The target is phospholipase A2 from Anatidae.

Target sequence: MNSLLVLALLPADFPPGSSLAGGNLWDLQKMLTKVTGRNAILYYSFYGCYCGLGGRGRPKDATDRCCQLHDTCYDGLLRHGCDAKKQRYRYSWHGGSPTCHRDSWCAQLSCECDRSLGLCLRSSRRSYSKRYRLYPRYRCR

Starting minibinder: NELLEGLSEENRERVLRMLKMTEWYLKELLEQILEAGGDEEEMEEFKEFVETSEEVMEEIVKEVVEEDEEEEAAQ

Predicted structure:
């Protein structure tokens, strides 16, 4: 098992400044993995036209639309001074879904964006298509 | 890896992008855990997530290889 060796030996060929990981990626990953029952990074970070980094064009299916809505959710918060990508939040797990804690306006709404994504992805699981899992972004128009 | 050398250019790029971006994500997660002062329990959760991620990546690579072989045979 080479997990620690892989982490220690990864050269940073990918530019680190292209995405500011300012806070909550680990919490998001854990929430989505628990809600969907799938490794969230590998199932949903390269999916379709909207799941993962940025997005454009027509979403490919229901799963991709979930990601499009989430992108819109984050954009709306950003326009009102809340950078959800950098906002830590807390939630509890109740009855198979996350429940966002009362907190600052930005923290609570950031959590709600992520909660909505997880529930949307779970409800769309039956139509998930492996053909879109590593979708080439140049095909998104 | 030797399996990647036999793939079409498009399928090789798909796999390489996944591998490179997944490594980037795992590095970012580790940095966030360390910056927040992650304890031994959180580090163990992360190690399990890395192991799971490696298993899924291997499965996905095998699926792409199978797709590539099917595409080649259909031509």

Every structure and every effect on binding here is a computed prediction, not a measurement.

The first mutant is A36Q/F46T. The binder's A36 (helix 2) grazes target R88, and its F46 (helix 3) rests against target L7 and W26. Under this variant, interaction with the target is predicted to be strongly disfavoured. No reliable pose emerges. Losing an aromatic partner for W26 may be the cause, but the swaps are not tested separately. The starting design remains the baseline.

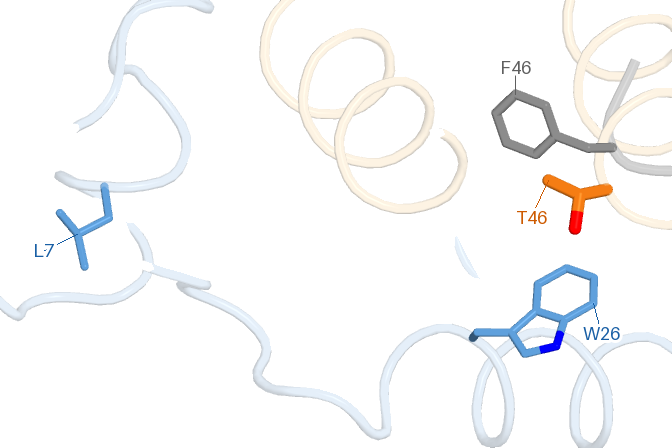
F46T beside target L7 and W26, with the old side chain gray, the new one orange and target residues blue. Here and below, any dashes link polar atoms that lie close in one sampled model; only those that persist from model to model count as bonds in the text.

In E10D/E23D/F46L/S53V, helix 2 residue E10 starts out bonded to target Y138 and R139, and E23 touches target L10. On helix 3, F46 meets target L7 and W26, and S53 hydrogen-bonds to target N39. With these swaps, predicted affinity falls sharply. The binder finds no convincing placement. Shorter acids, a smaller hydrophobe and a lost hydroxyl could each contribute.

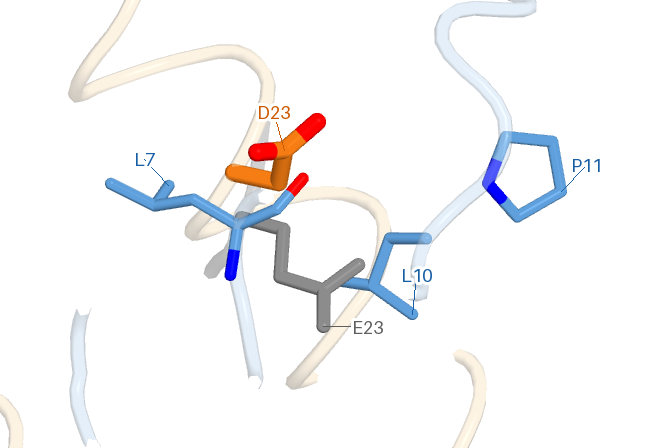
E23D with target L7, L10 and P11.

Q32N shortens a helix 2 side chain that hydrogen-bonds to the target backbone at A21, L25 and W26. With Q32N, the binder is expected to grip about as well as the baseline. Asparagine keeps the L25 bond and a contact with target G23, which apparently suffices. The swap is not kept.

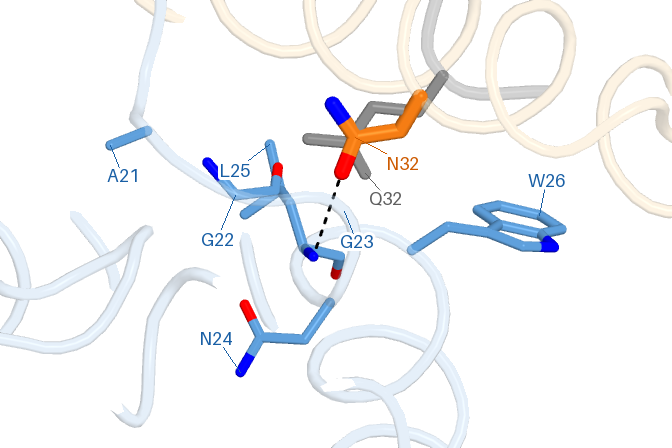
Q32N with target A21 through W26.

F49T replaces a helix 3 ring lying against target W26, Q29, N39 and I41. Set against the baseline, it is predicted to perform better, and it becomes the new baseline. Threonine only brushes those residues, while the binder's T52 gains a hydrogen bond to N39. The ring may have crowded this partly polar patch.

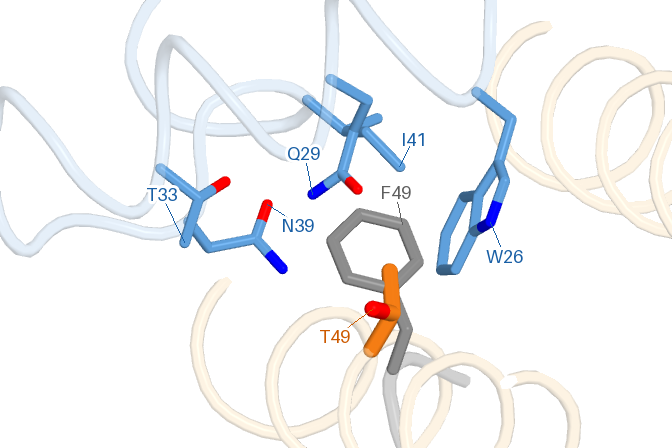
F49T with target W26, Q29, N39 and I41.

T22E alters a helix 2 residue just within reach of target I41, L42 and F46. Under this variant, modelled interaction is heavily disfavoured. No trustworthy pose results, probably because a longer, charged side chain is costly to bury beside these hydrophobic residues.

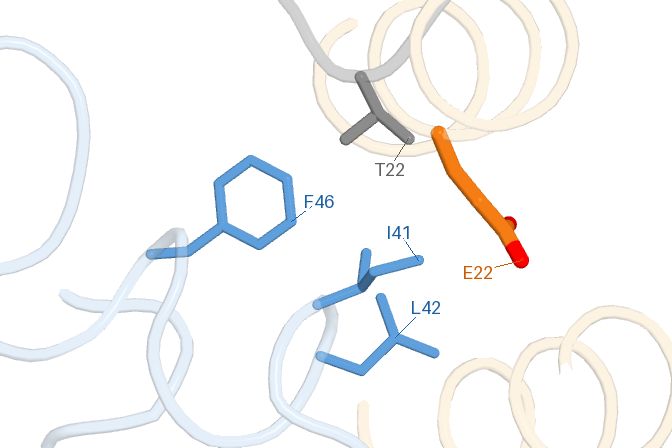
T22E with target I41, L42 and F46.

Next is R14V/E54Q. The binder's R14 (helix 2) hydrogen-bonds to the backbone of target L134 and lies along L134 and P136, while E54 (helix 3) skims target S3. With this pair, affinity will probably decrease. V14 retains only the L134 packing, and Q54 has no stable contact. Valine's short reach is a plausible cause, though E54Q may share in it.

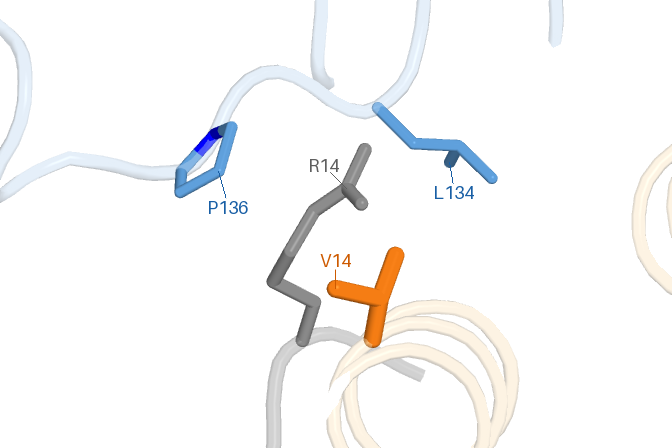
R14V with target L134 and P136.

E23F changes the helix 2 glutamate resting on target L10. With E23F, the binder is predicted to grip less well. The ring hardly reaches L10, so the swap seems to give up a polar surface residue without gaining hydrophobic packing.

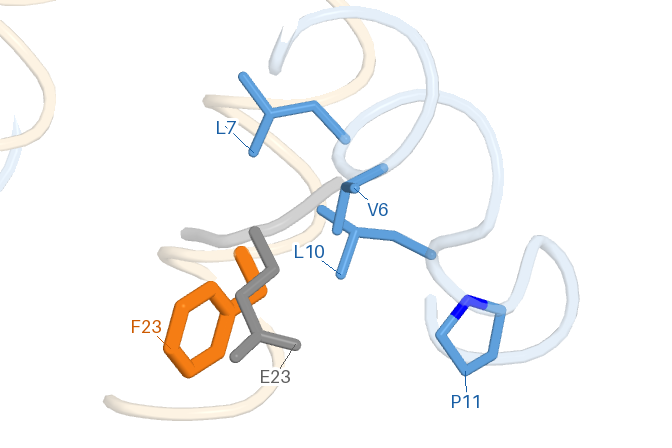
E23F with target V6, L7, L10 and P11.

In L29M/V56A, the original L29 (helix 2) sits against target L25, W26 and Q29, and V56 (helix 3) against target L42 and Y43. In the prediction, this mutant matches the baseline. M29 also reaches target I41, while A56 loses Y43. The two may offset each other, or both may be neutral. Neither is carried forward.

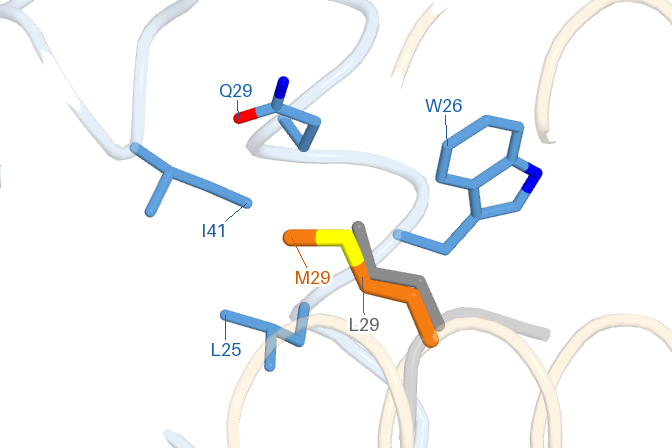
L29M with target L25, W26, Q29 and I41.

R14L again removes the binder arginine that bonds to the target's L134 backbone and lines L134 and P136. Under this variant, interaction is expected to be essentially unaffected. Leucine loses the bond but, unlike valine, covers both residues, and binder E59 gains a salt bridge to target K130. Packing may therefore matter more here than the hydrogen bond. The baseline keeps R14.

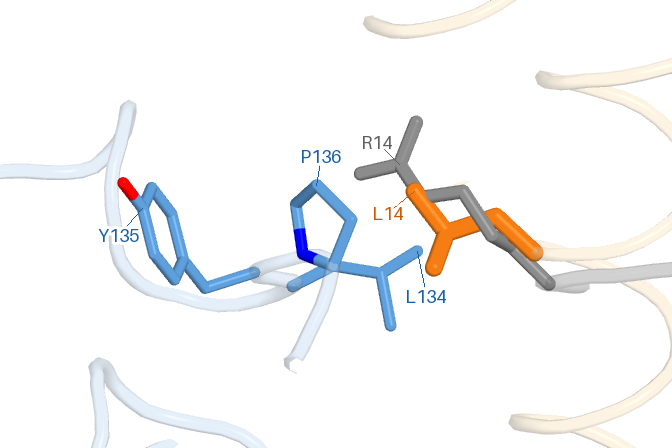
R14L with target L134, Y135 and P136.

M18N/K27E/E59Y/E67D spans both interface helices. On helix 2, M18 nestles against target L42, F46 and L134, and K27 touches target L10. On helix 3, E59 pairs with target R133, and E67 has no lasting contact. With this set, computed affinity drops steeply. There is no dependable pose. A polar asparagine in M18's hydrophobic site is one suspect, alongside the charge reversal and the lost salt bridge.

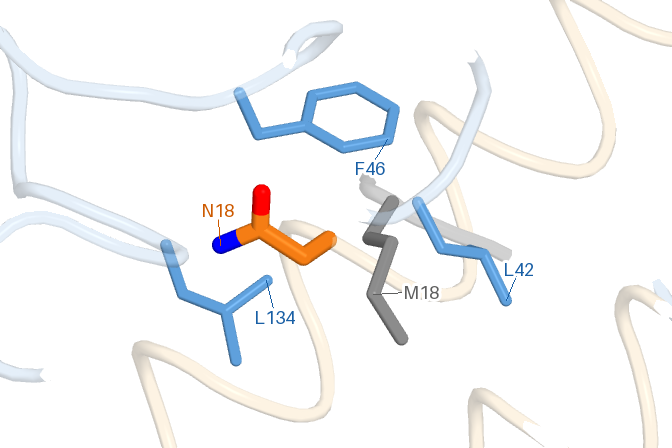
M18N with target L42, F46 and L134.

S53L replaces the helix 3 serine that hydrogen-bonds to target N39. With S53L, the binder is predicted to grip far worse. It no longer settles into a credible pose. Leucine cannot make the bond and is probably too large for the space.

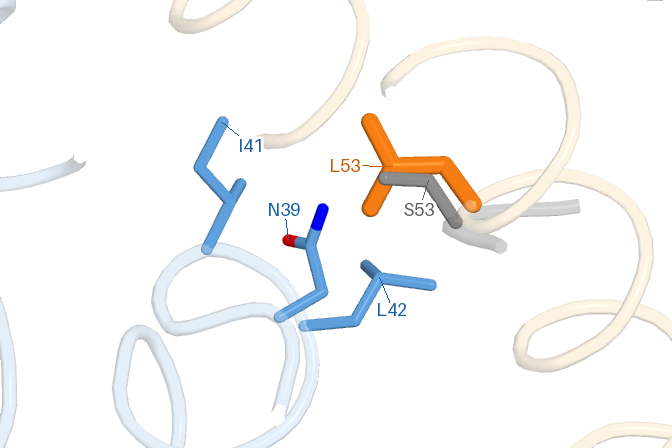
S53L with target N39, I41 and L42.

S53T adds just a methyl group to that same partner of target N39. Compared with the baseline, it is predicted to underperform. T53 keeps the bond and touches target L42, but binder E10 and R14 lose their hydrogen bonds to target Y138 and L134, and binder M18 leaves target F46. Even a little extra bulk seems to disturb how the binder sits.

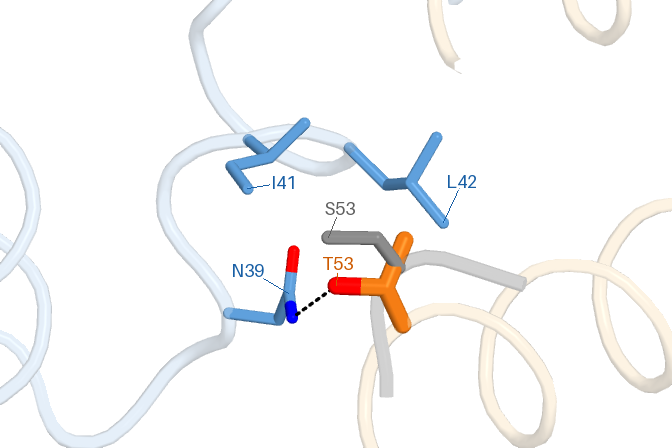
S53T with target N39, I41 and L42.

L29F/E58A changes the helix 2 leucine facing target L25, W26 and Q29, plus a helix 3 glutamate with no steady partner. Under this variant, interaction is predicted to be favoured, and both swaps enter the baseline. F29 extends to target I41, and binder W24 gains target L25, though binder Q32 lets go of it. Methionine also reached I41, with no net gain, so the ring's shape may matter. A58 stays out of contact but could help by stabilizing its helix.

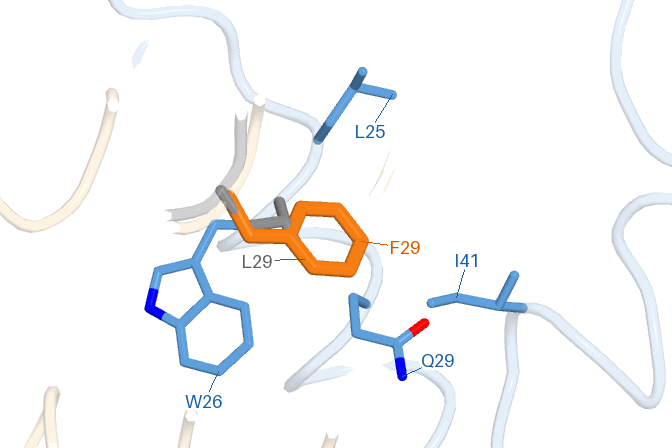
L29F with target L25, W26, Q29 and I41.

In R14Q/F29Y/I33F/E42S, helix 2 residue R14 begins on target L134, F29 on target L25, W26, Q29 and I41, and I33 on W26. E42 (helix 3) hydrogen-bonds to W26 and pairs with target K30. With these swaps, affinity will probably decrease a great deal. The pose shifts. Q14 loses its backbone bond and Y29 gains one to L25, while F33 and S42 make no stable contact. Weaker support around W26 is a likely contributor.

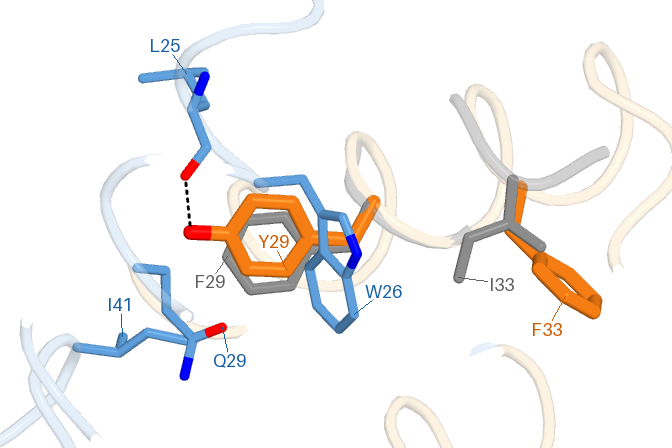
F29Y and I33F with target L25, W26, Q29 and I41, the old binder overlaid on the new pose.

The next mutant is M21E/E42D/E45L/V56E. Binder M21 (helix 2) touches target F46 and L53. On helix 3, E42 and E45 both engage target W26 and K30, and V56 meets target L42 and Y43. With this set, the binder is expected to grip better, and all four swaps join the baseline. E21 forms a salt bridge with target R137, D42 holds both partners, L45 keeps only W26, and E56 hydrogen-bonds to target N39. Binder R17 and K27 also gain bonds to the target backbone. The added polar pairing plausibly helps, but no single swap can be credited.

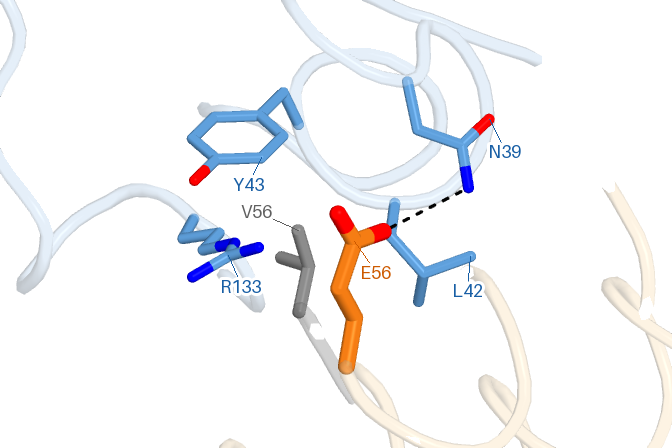
V56E with target N39, L42, Y43 and R133.

R14L/R17Q/M18F/F29E lies entirely on helix 2. R14 and R17 bond to the target backbone at L134 and Y135, M18 meets target L42, F46 and L134, and F29 covers target L25, W26, Q29 and I41. This mutant is predicted to fall far short of the baseline. Both backbone bonds go and E29 loses I41, while F18 keeps methionine's partners. R14L alone was tolerated earlier, so suspicion falls more on the other swaps, including a charge placed against L25 and W26.

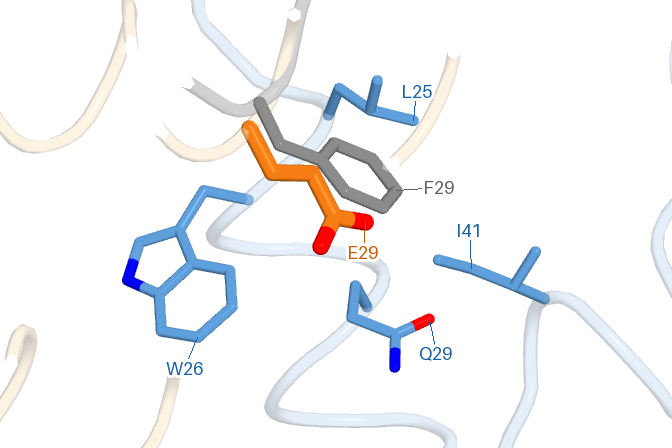
F29E with target L25, W26, Q29 and I41.

V61I enlarges a helix 3 residue with no regular target contact. Under this variant, modelled interaction is about unchanged. Isoleucine also stays clear of the target, which probably explains the result, although binder W24 and K27 lose contacts elsewhere. The swap is dropped.

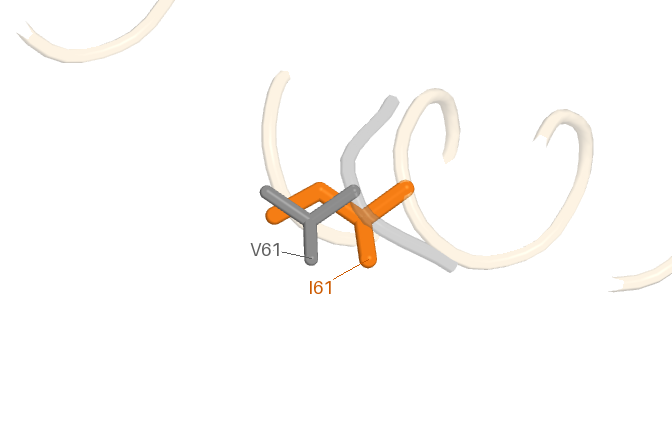
V61I, with no target residue close enough to draw.

In E28Q/E54K, the original E28 (helix 2) leans on target L25, and E54 (helix 3) grazes target L4. With this pair, affinity will probably stay put. Q28 still meets L25, and K54 has no steady partner. Binder W24 and Y25 gain target L53, while binder E21 loses its salt bridge to R137, so the changes may balance out. The baseline stands.

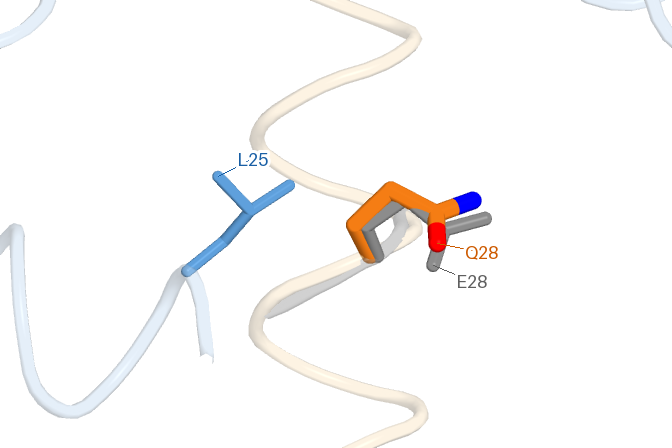
E28Q with target L25, the old binder overlaid on the new pose.

The best design overall carries F49T, L29F/E58A and M21E/E42D/E45L/V56E. Its interface is confidently modelled, and it is predicted to bind far better than the start.

Final sequence: NELLEGLSEENRERVLRMLKETEWYLKEFLEQILEAGGDEEDMELFKETVETSEEEMAEIVKEVVEEDEEEEAAQ

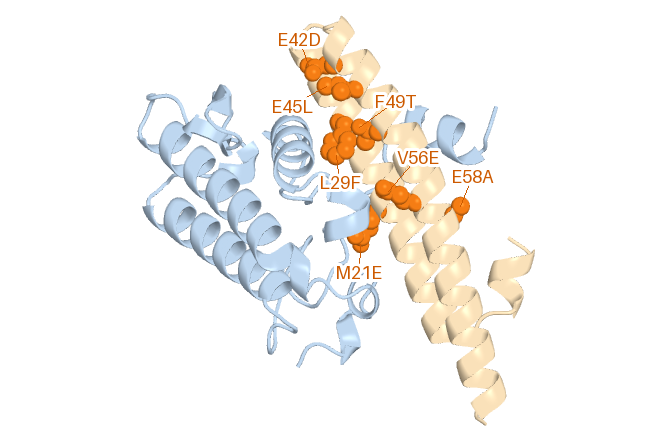
The final complex, with the target pale blue, the binder pale orange and side chains that differ from the start as orange spheres.

For this target, the predictions favour a hydrophobic cover over its L25, W26 and I41. The binder supplies this with F29, I33, L45 and F46, while D42 bonds to target W26 and K30. Around target N39, they favour small hydroxyl residues at binder positions 49 and 53, with E56 as a further hydrogen-bond partner. The target's L42, F46 and L134 are met by hydrophobic M18, and its L134 and P136 by arginine or leucine at binder position 14. Binder acids E10, E21 and E63 complement target R139, R137 and K130.

The clearest things to avoid are anything bulkier than serine at binder position 53, glutamate at 22, phenylalanine at 23 and a return to phenylalanine at 49. Polar swaps at binder positions 18 and 29, shrinking F46 and removing the acid at 42 also look unfavourable, though that evidence comes only from combined mutants.